An arginine set among the alanines of a helix marks the site at which a 122-residue nanobody is modeled against its target, a RidA family protein from Pseudomonadota. All structures and binding outcomes described here are computed, and none has been tested by experiment.

Target sequence: MTMPIPSNPPTVSPPVGAYSHVVQVKAGSDLFYIAGQVGLTPEGVLPASLEEQAEQAFANIARILTAEGMTAANLVKLNLYIVMGHPAATVRAARIKALGADIKAASTLVYVPQLVEPKYLVEVEAVAAR

Starting nanobody sequence: QVQLQESGGGLVQAGGSLRLSCAASGSISRIVLMGWYRQAPGKEREFVATILSDGSPYYADSVKGRFTISRDNAKNTVYLQMNSLKPEDTAVYYCAVDGDSASNPWDSYLYWGQGTQVTVSS

Folding the sequences together gives this model.
Amino acid sequence: MTMPIPSNPPTVSPPVGAYSHVVQVKAGSDLFYIAGQVGLTPEGVLPASLEEQAEQAFANIARILTAEGMTAANLVKLNLYIVMGHPAATVRAARIKALGADIKAASTLVYVPQLVEPKYLVEVEAVAAR
Amino acid sequence: QVQLQESGGGLVQAGGSLRLSCAASGSISRIVLMGWYRQAPGKEREFVATILSDGSPYYADSVKGRFTISRDNAKNTVYLQMNSLKPEDTAVYYCAVDGDSASNPWDSYLYWGQGTQVTVSS
Repeated sequence: MTMPIPSNPPTVSPPVGAYSHVVQVKAGSDLFYIAGQVGLTPEGVLPASLEEQAEQAFANIARILTAEGMTAANLVKLNLYIVMGHPAATVRAARIKALGADIKAASTLVYVPQLVEPKYLVEVEAVAAR
Repeated sequence: QVQLQESGGGLVQAGGSLRLSCAASGSISRIVLMGWYRQAPGKEREFVATILSDGSPYYADSVKGRFTISRDNAKNTVYLQMNSLKPEDTAVYYCAVDGDSASNPWDSYLYWGQGTQVTVSS
């Protein structure tokens, strides 16, 4: 079992948040590409608020990791898509609640005009490895 | 536009205690989380603890049970009570704040203090 290896090359300014610039996955690892998760519960219910949707989206990531025998420590990359007009700090707080505060995955966060349905306020996709 | 003023660092014997504080001021409309990171010489900056606006604390495994984070929302101040200090806790401790900018809420960043030195002698 080979855990992903995070690092921050000293030739790049330090990360501005809770992430790593680089995550190395060694040969022989199993790679898991996790489809974008919106804030739908396992029962298909969508909470109205950004906070609840973000918490559920990250919880869905955590449930997928668990189903594959992994934890948040196996995350390699997170991509966060937030509908413009909604605060990113709320989404980062939701990540902490669902995945823990010491996430070392590489991370991209962008604002988008809209997700596939207007009611979806946040979407999270991930790559994991073990 | 956001200023973080850290205090409380210093030299202490192993087994001792220190209390760090950090006050946030400036152009920030909503502070969602406040926390502490540390960097020892030759090592990367690492997470220590964070506390959300609702008071929910989160800790790195290496400090859990020894450190306590708290915040005063009225003063925009975060505290780190460090007990049972060990030589491996020696580092520069950085305050970090995540929230929305007062001038542009879409540009929320994790803001960093200048750091306060903590040295734990054996």

Numbering runs sequentially along each chain and follows no antibody scheme. The arginine is target Arg92, and its helix also presents Ala89, Thr90, Ala93, Ile96 and Lys97. Each candidate applies one or two swaps to the running best, initially the starting nanobody.

With D54N in CDR2 and W106M in CDR3, the nanobody is predicted to be a far weaker binder. Binder Asp54 originally forms a salt bridge with target Lys97, while binder Trp106 lies against target Met84, Gly85 and Tyr111 and hydrogen-bonds to the tyrosine through its backbone. The candidate, lacking both the charge and the broad indole ring, cannot be placed reliably on the target. Either loss could be responsible.

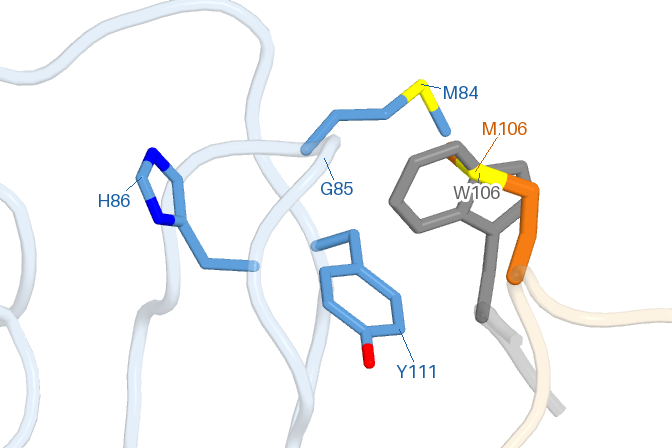
W106M, laid onto the earlier pose, with the old side chain gray, the new one orange, and target Met84, Gly85, His86 and Tyr111 blue. These views use one predicted model apiece and draw its polar contacts as dashes; only those that persist from model to model count as bonds in the text.

The computed effect of D98Q in CDR3 is to weaken binding greatly. Binder Asp98 rests against target Ala89 and forms a salt bridge with target Arg92, whereas the glutamine candidate has no dependable pose. Glutamine is both neutral and longer, so it may give up the charge pairing and the fit together.

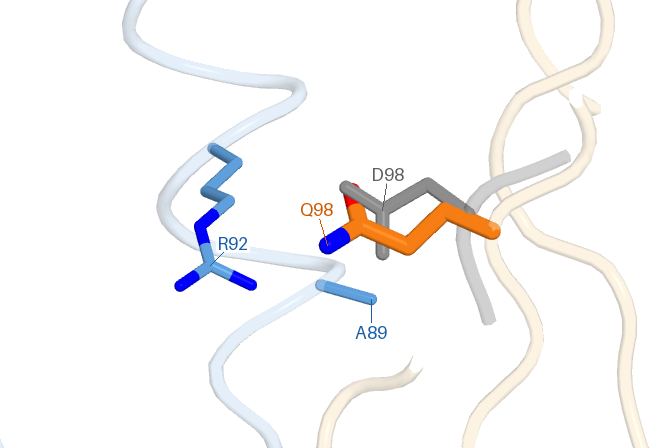
D98Q beside target Ala89 and Arg92.

For the candidate with D100A and L110G, both in CDR3, the expected strength of binding shrinks sharply. Binder Asp100 and Leu110 contact target Pro87 and Val16, respectively, and no clear binding mode emerges once both are trimmed. Lost packing or a looser loop could explain this, but the two swaps cannot be separated.

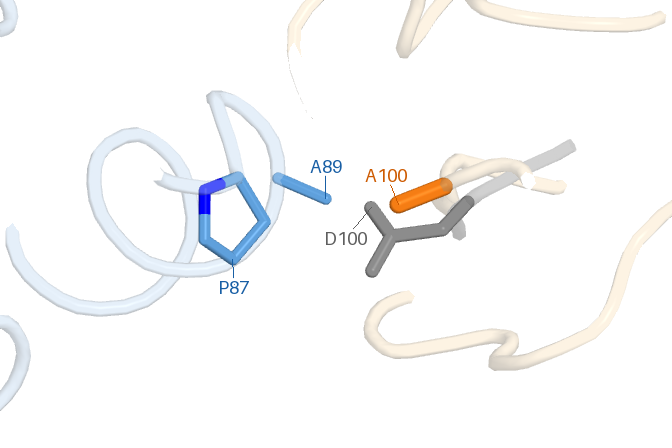
D100A beside target Pro87 and Ala89.

Together, L52T in CDR2 and Y109R in CDR3 leave predicted binding about unchanged. The nanobody adopts a different pose: its Leu52 leans on target Lys97, but the replacement threonine only grazes target Met84. Binder position 109 trades a marginal contact with target Arg92 for one with Ala89. The rearrangement makes either swap hard to judge, and the starting nanobody remains the running best.

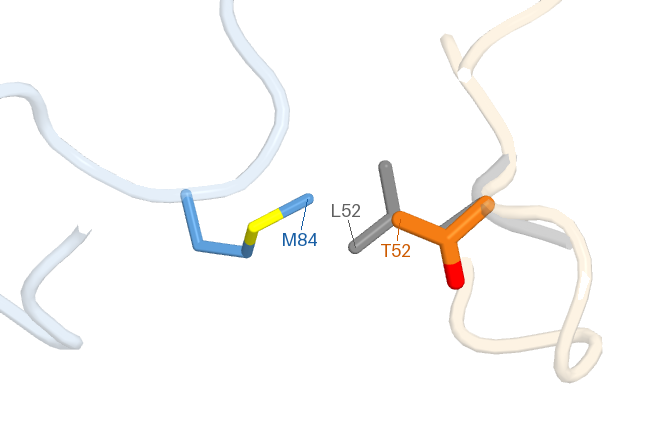
L52T near target Met84, with the old binder laid onto the new pose.

With S108G in CDR3, modeled target engagement improves relative to the running best. Binder Ser108 hydrogen-bonds to the backbone of target Ala89, whereas Gly108 uses its own backbone to bond with target Arg92. Glycine allows backbone angles that other residues disfavor, which may help the loop turn toward the arginine. S108G is carried forward.

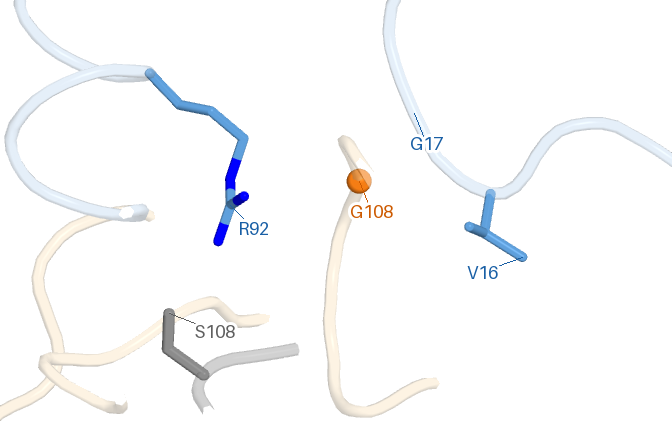
S108G near target Val16, Gly17 and Arg92, with the old binder laid onto the new pose.

For D54N alone, the predicted outcome is a large loss of affinity. Asparagine keeps roughly the shape of binder Asp54 but cannot form its salt bridge to target Lys97, and the candidate finds no convincing pose. This points to the charge as the useful feature, and suggests that D54N could account for the earlier loss without W106M.

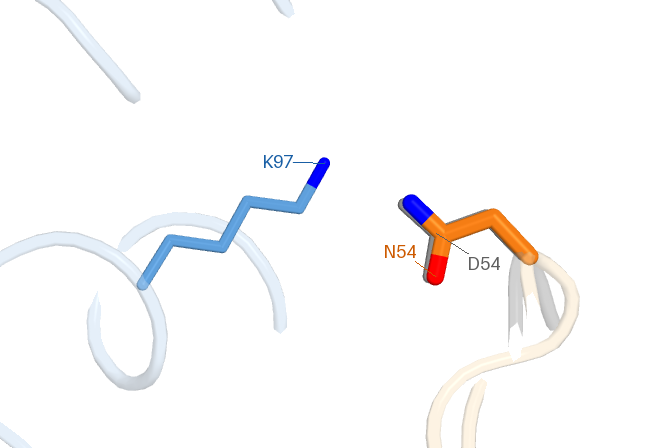
D54N, laid onto the earlier pose, beside target Lys97.

As a variant of the running best, D98V is predicted to be a much weaker binder. Valine puts a branched hydrocarbon where the binder's carboxylate meets target Arg92, and the placement of the nanobody becomes uncertain. Any packing it might offer target Ala89 apparently fails to replace what aspartate provides.

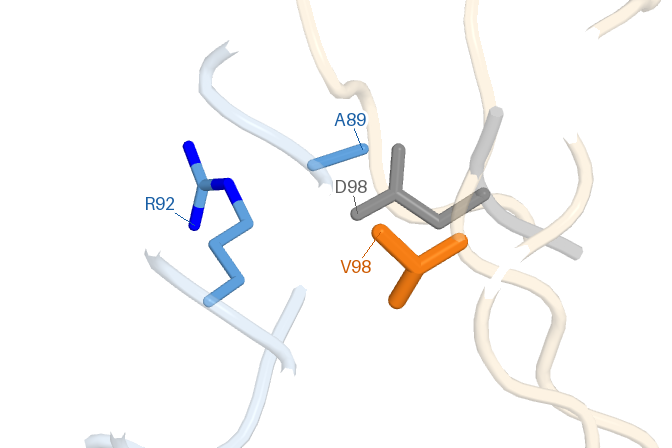
D98V beside target Ala89 and Arg92.

What L33F in CDR1 does to computed binding is weaken it severely. Binder Leu33 sits against target Ala93, and no reliable complex is obtained with phenylalanine. A small alanine lets a partner approach the helix closely, so there may be too little room for a rigid aromatic ring.

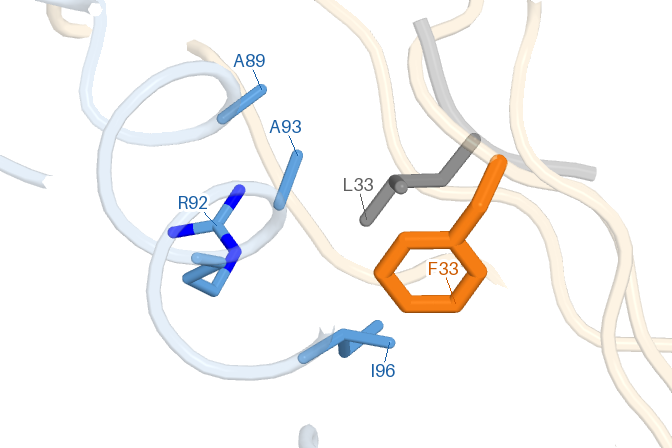
L33F facing target Ala89, Arg92, Ala93 and Ile96.

For the D98E candidate, predicted binding strength falls steeply. Binder Glu98 keeps the contact with target Ala89 and the salt bridge to target Arg92, and also lies along the arginine. Elsewhere, binder Arg45 loses a hydrogen bond to the backbone of target Pro15. The local contacts do not explain so large a drop, although the extra methylene may displace the nanobody slightly. Taken with glutamine and valine, the result suggests that this position needs both the charge and the short reach of aspartate.

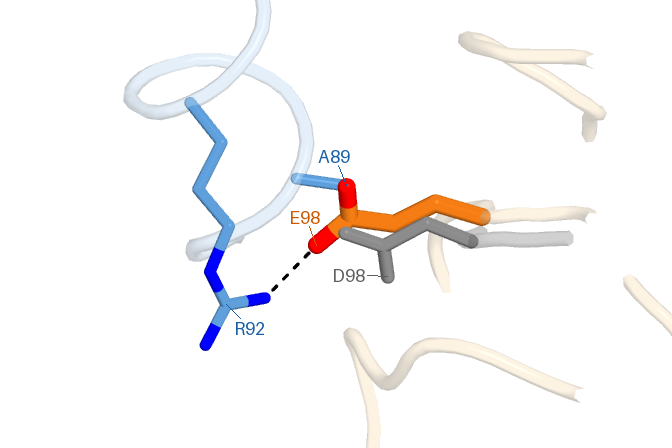
D98E beside target Ala89 and Arg92.

L33I strengthens modeled binding to the target. Where binder Leu33 contacts target Ala93, Ile33 reaches Arg92 and Ile96 as well. Isoleucine has the same size as leucine but branches nearer the backbone, so the gain probably comes from a shape that fits the helix without the bulk of phenylalanine. L33I joins S108G in the running best.

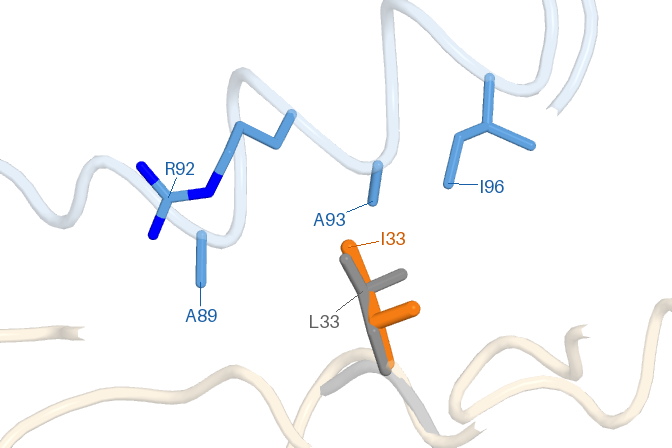
L33I facing target Ala89, Arg92, Ala93 and Ile96.

With L52S, predicted target engagement is greatly reduced. In the running best, binder Leu52 now spans target Ala93, Ile96 and Lys97, but the serine candidate settles into no trustworthy pose. A small hydroxyl-bearing side chain probably covers this largely nonpolar patch poorly. The similar threonine is tolerated in the earlier candidate, but alongside Y109R and in another pose.

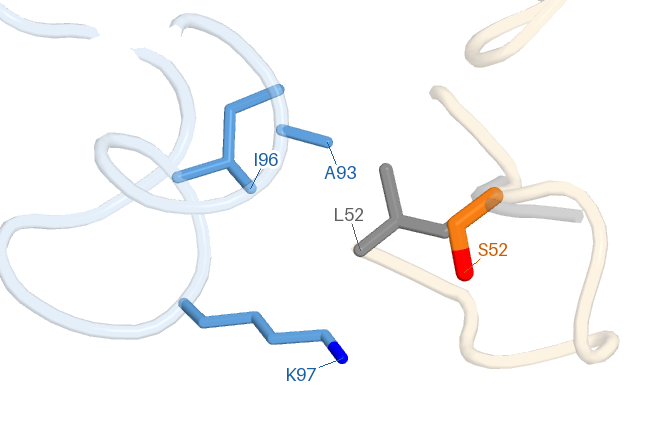
L52S, laid onto the earlier pose, beside target Ala93, Ile96 and Lys97.

For D54K in CDR2 with D107E in CDR3, the prediction is essentially no change in affinity. Binder Lys54 forms a salt bridge with target Glu51 in place of the aspartate's bridge to target Lys97, and binder Leu52 also loses touch with Lys97. Neither acid at binder position 107 makes a steady target contact. The new charge pair may compensate for the old one, an option that neutral asparagine lacks, though D54K is not tested alone. Neither swap is kept.

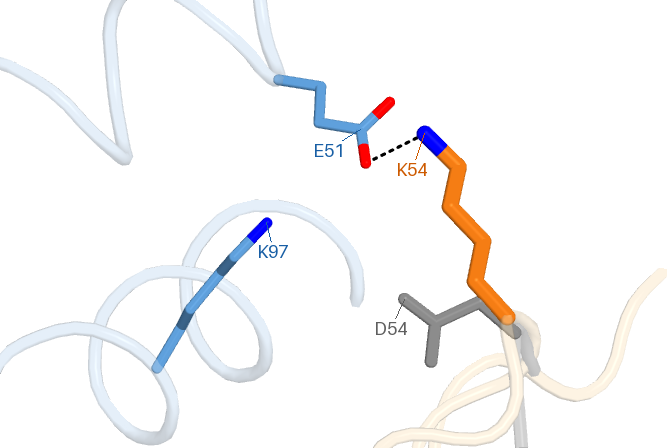
D54K with target Glu51 and Lys97.

The L52F candidate is expected to be a far weaker binder than the running best. The fit of binder Leu52 against target Ala93, Ile96 and Lys97 gives way to an unresolved pose. Since serine also fares badly, nonpolar character and moderate size both seem to matter, with the ring perhaps crowding the helix.

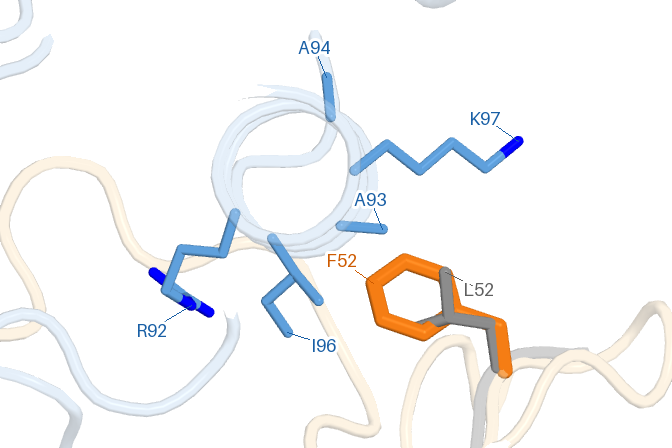
L52F, laid onto the earlier pose, beside target Arg92, Ala93, Ala94, Ile96 and Lys97.

The joint effect of V32I in CDR1 and L110D in CDR3 is to strengthen predicted binding. Binder Ile32 keeps the valine's contact with target Ala89 and extends to Thr90. Binder Asp110 gives up the leucine's packing against target Val16 and only brushes Arg92. The pose shifts, and binder Asp107 gains a salt bridge with target Arg95, along with a hydrogen bond and packing against target Ser107. The benefit may come from fuller coverage of the helix, from the repositioned loop or from both, so neither swap can be credited alone. Both are carried forward.

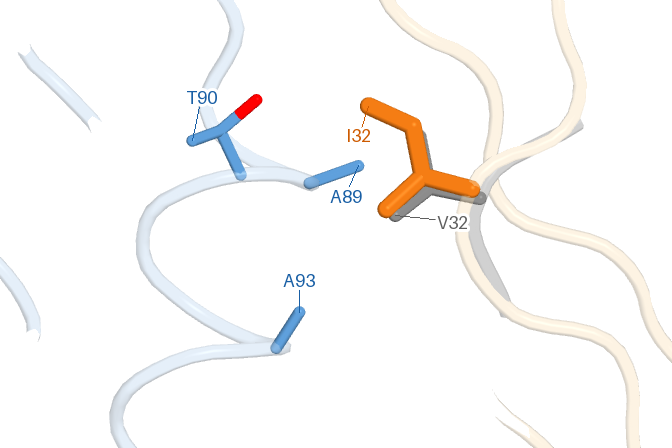
V32I beside target Ala89, Thr90 and Ala93.

For G99M in CDR3, the computed strength of binding persists at about the same level. Like the glycine, binder Met99 makes only glancing contact with target Ala89, while binder Ile32 loses its contact with target Thr90. The long side chain appears to find no useful surface, and the swap is not kept.

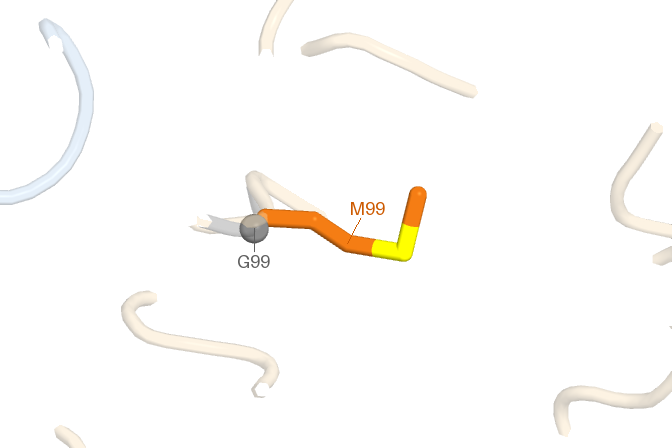
G99M, with no target residue close enough to be drawn.

The overall best design carries V32I, L33I, S108G and L110D. It is predicted to bind far better than the starting nanobody, and its interface is modeled with confidence.

Final nanobody sequence: QVQLQESGGGLVQAGGSLRLSCAASGSISRIIIMGWYRQAPGKEREFVATILSDGSPYYADSVKGRFTISRDNAKNTVYLQMNSLKPEDTAVYYCAVDGDSASNPWDGYDYWGQGTQVTVSS

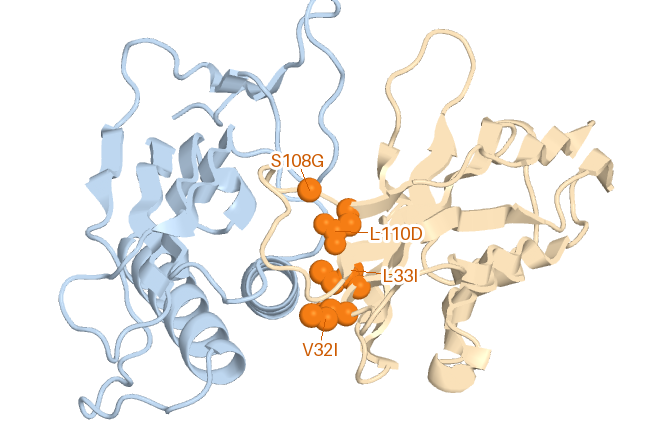
The whole final complex, with the target pale blue, the binder pale orange and the side chains that differ from the start as orange spheres.

The predictions favor a binder that covers the target helix with medium-sized aliphatic side chains and pairs its basic residues with aspartates. Binder Ile32, Ile33 and Leu52 supply the packing from target Ala89 to Lys97. Target Arg92 takes salt bridges from binder Asp98 and Asp107 and hydrogen bonds from the backbones of binder Trp106 and Gly108, where glycine is preferred to serine. Binder Asp107 also pairs with target Arg95, and binder Asp54 with target Lys97. Around this core, binder Phe47 and Tyr58 lie against target Ala101, and binder Trp106 and Trp112 against target Val16, although none of these aromatics is varied on its own. The predictions disfavor phenylalanine at binder position 33 or 52, serine at 52, a neutral amide at 54, and every tested replacement of Asp98, even glutamate, which keeps the charge.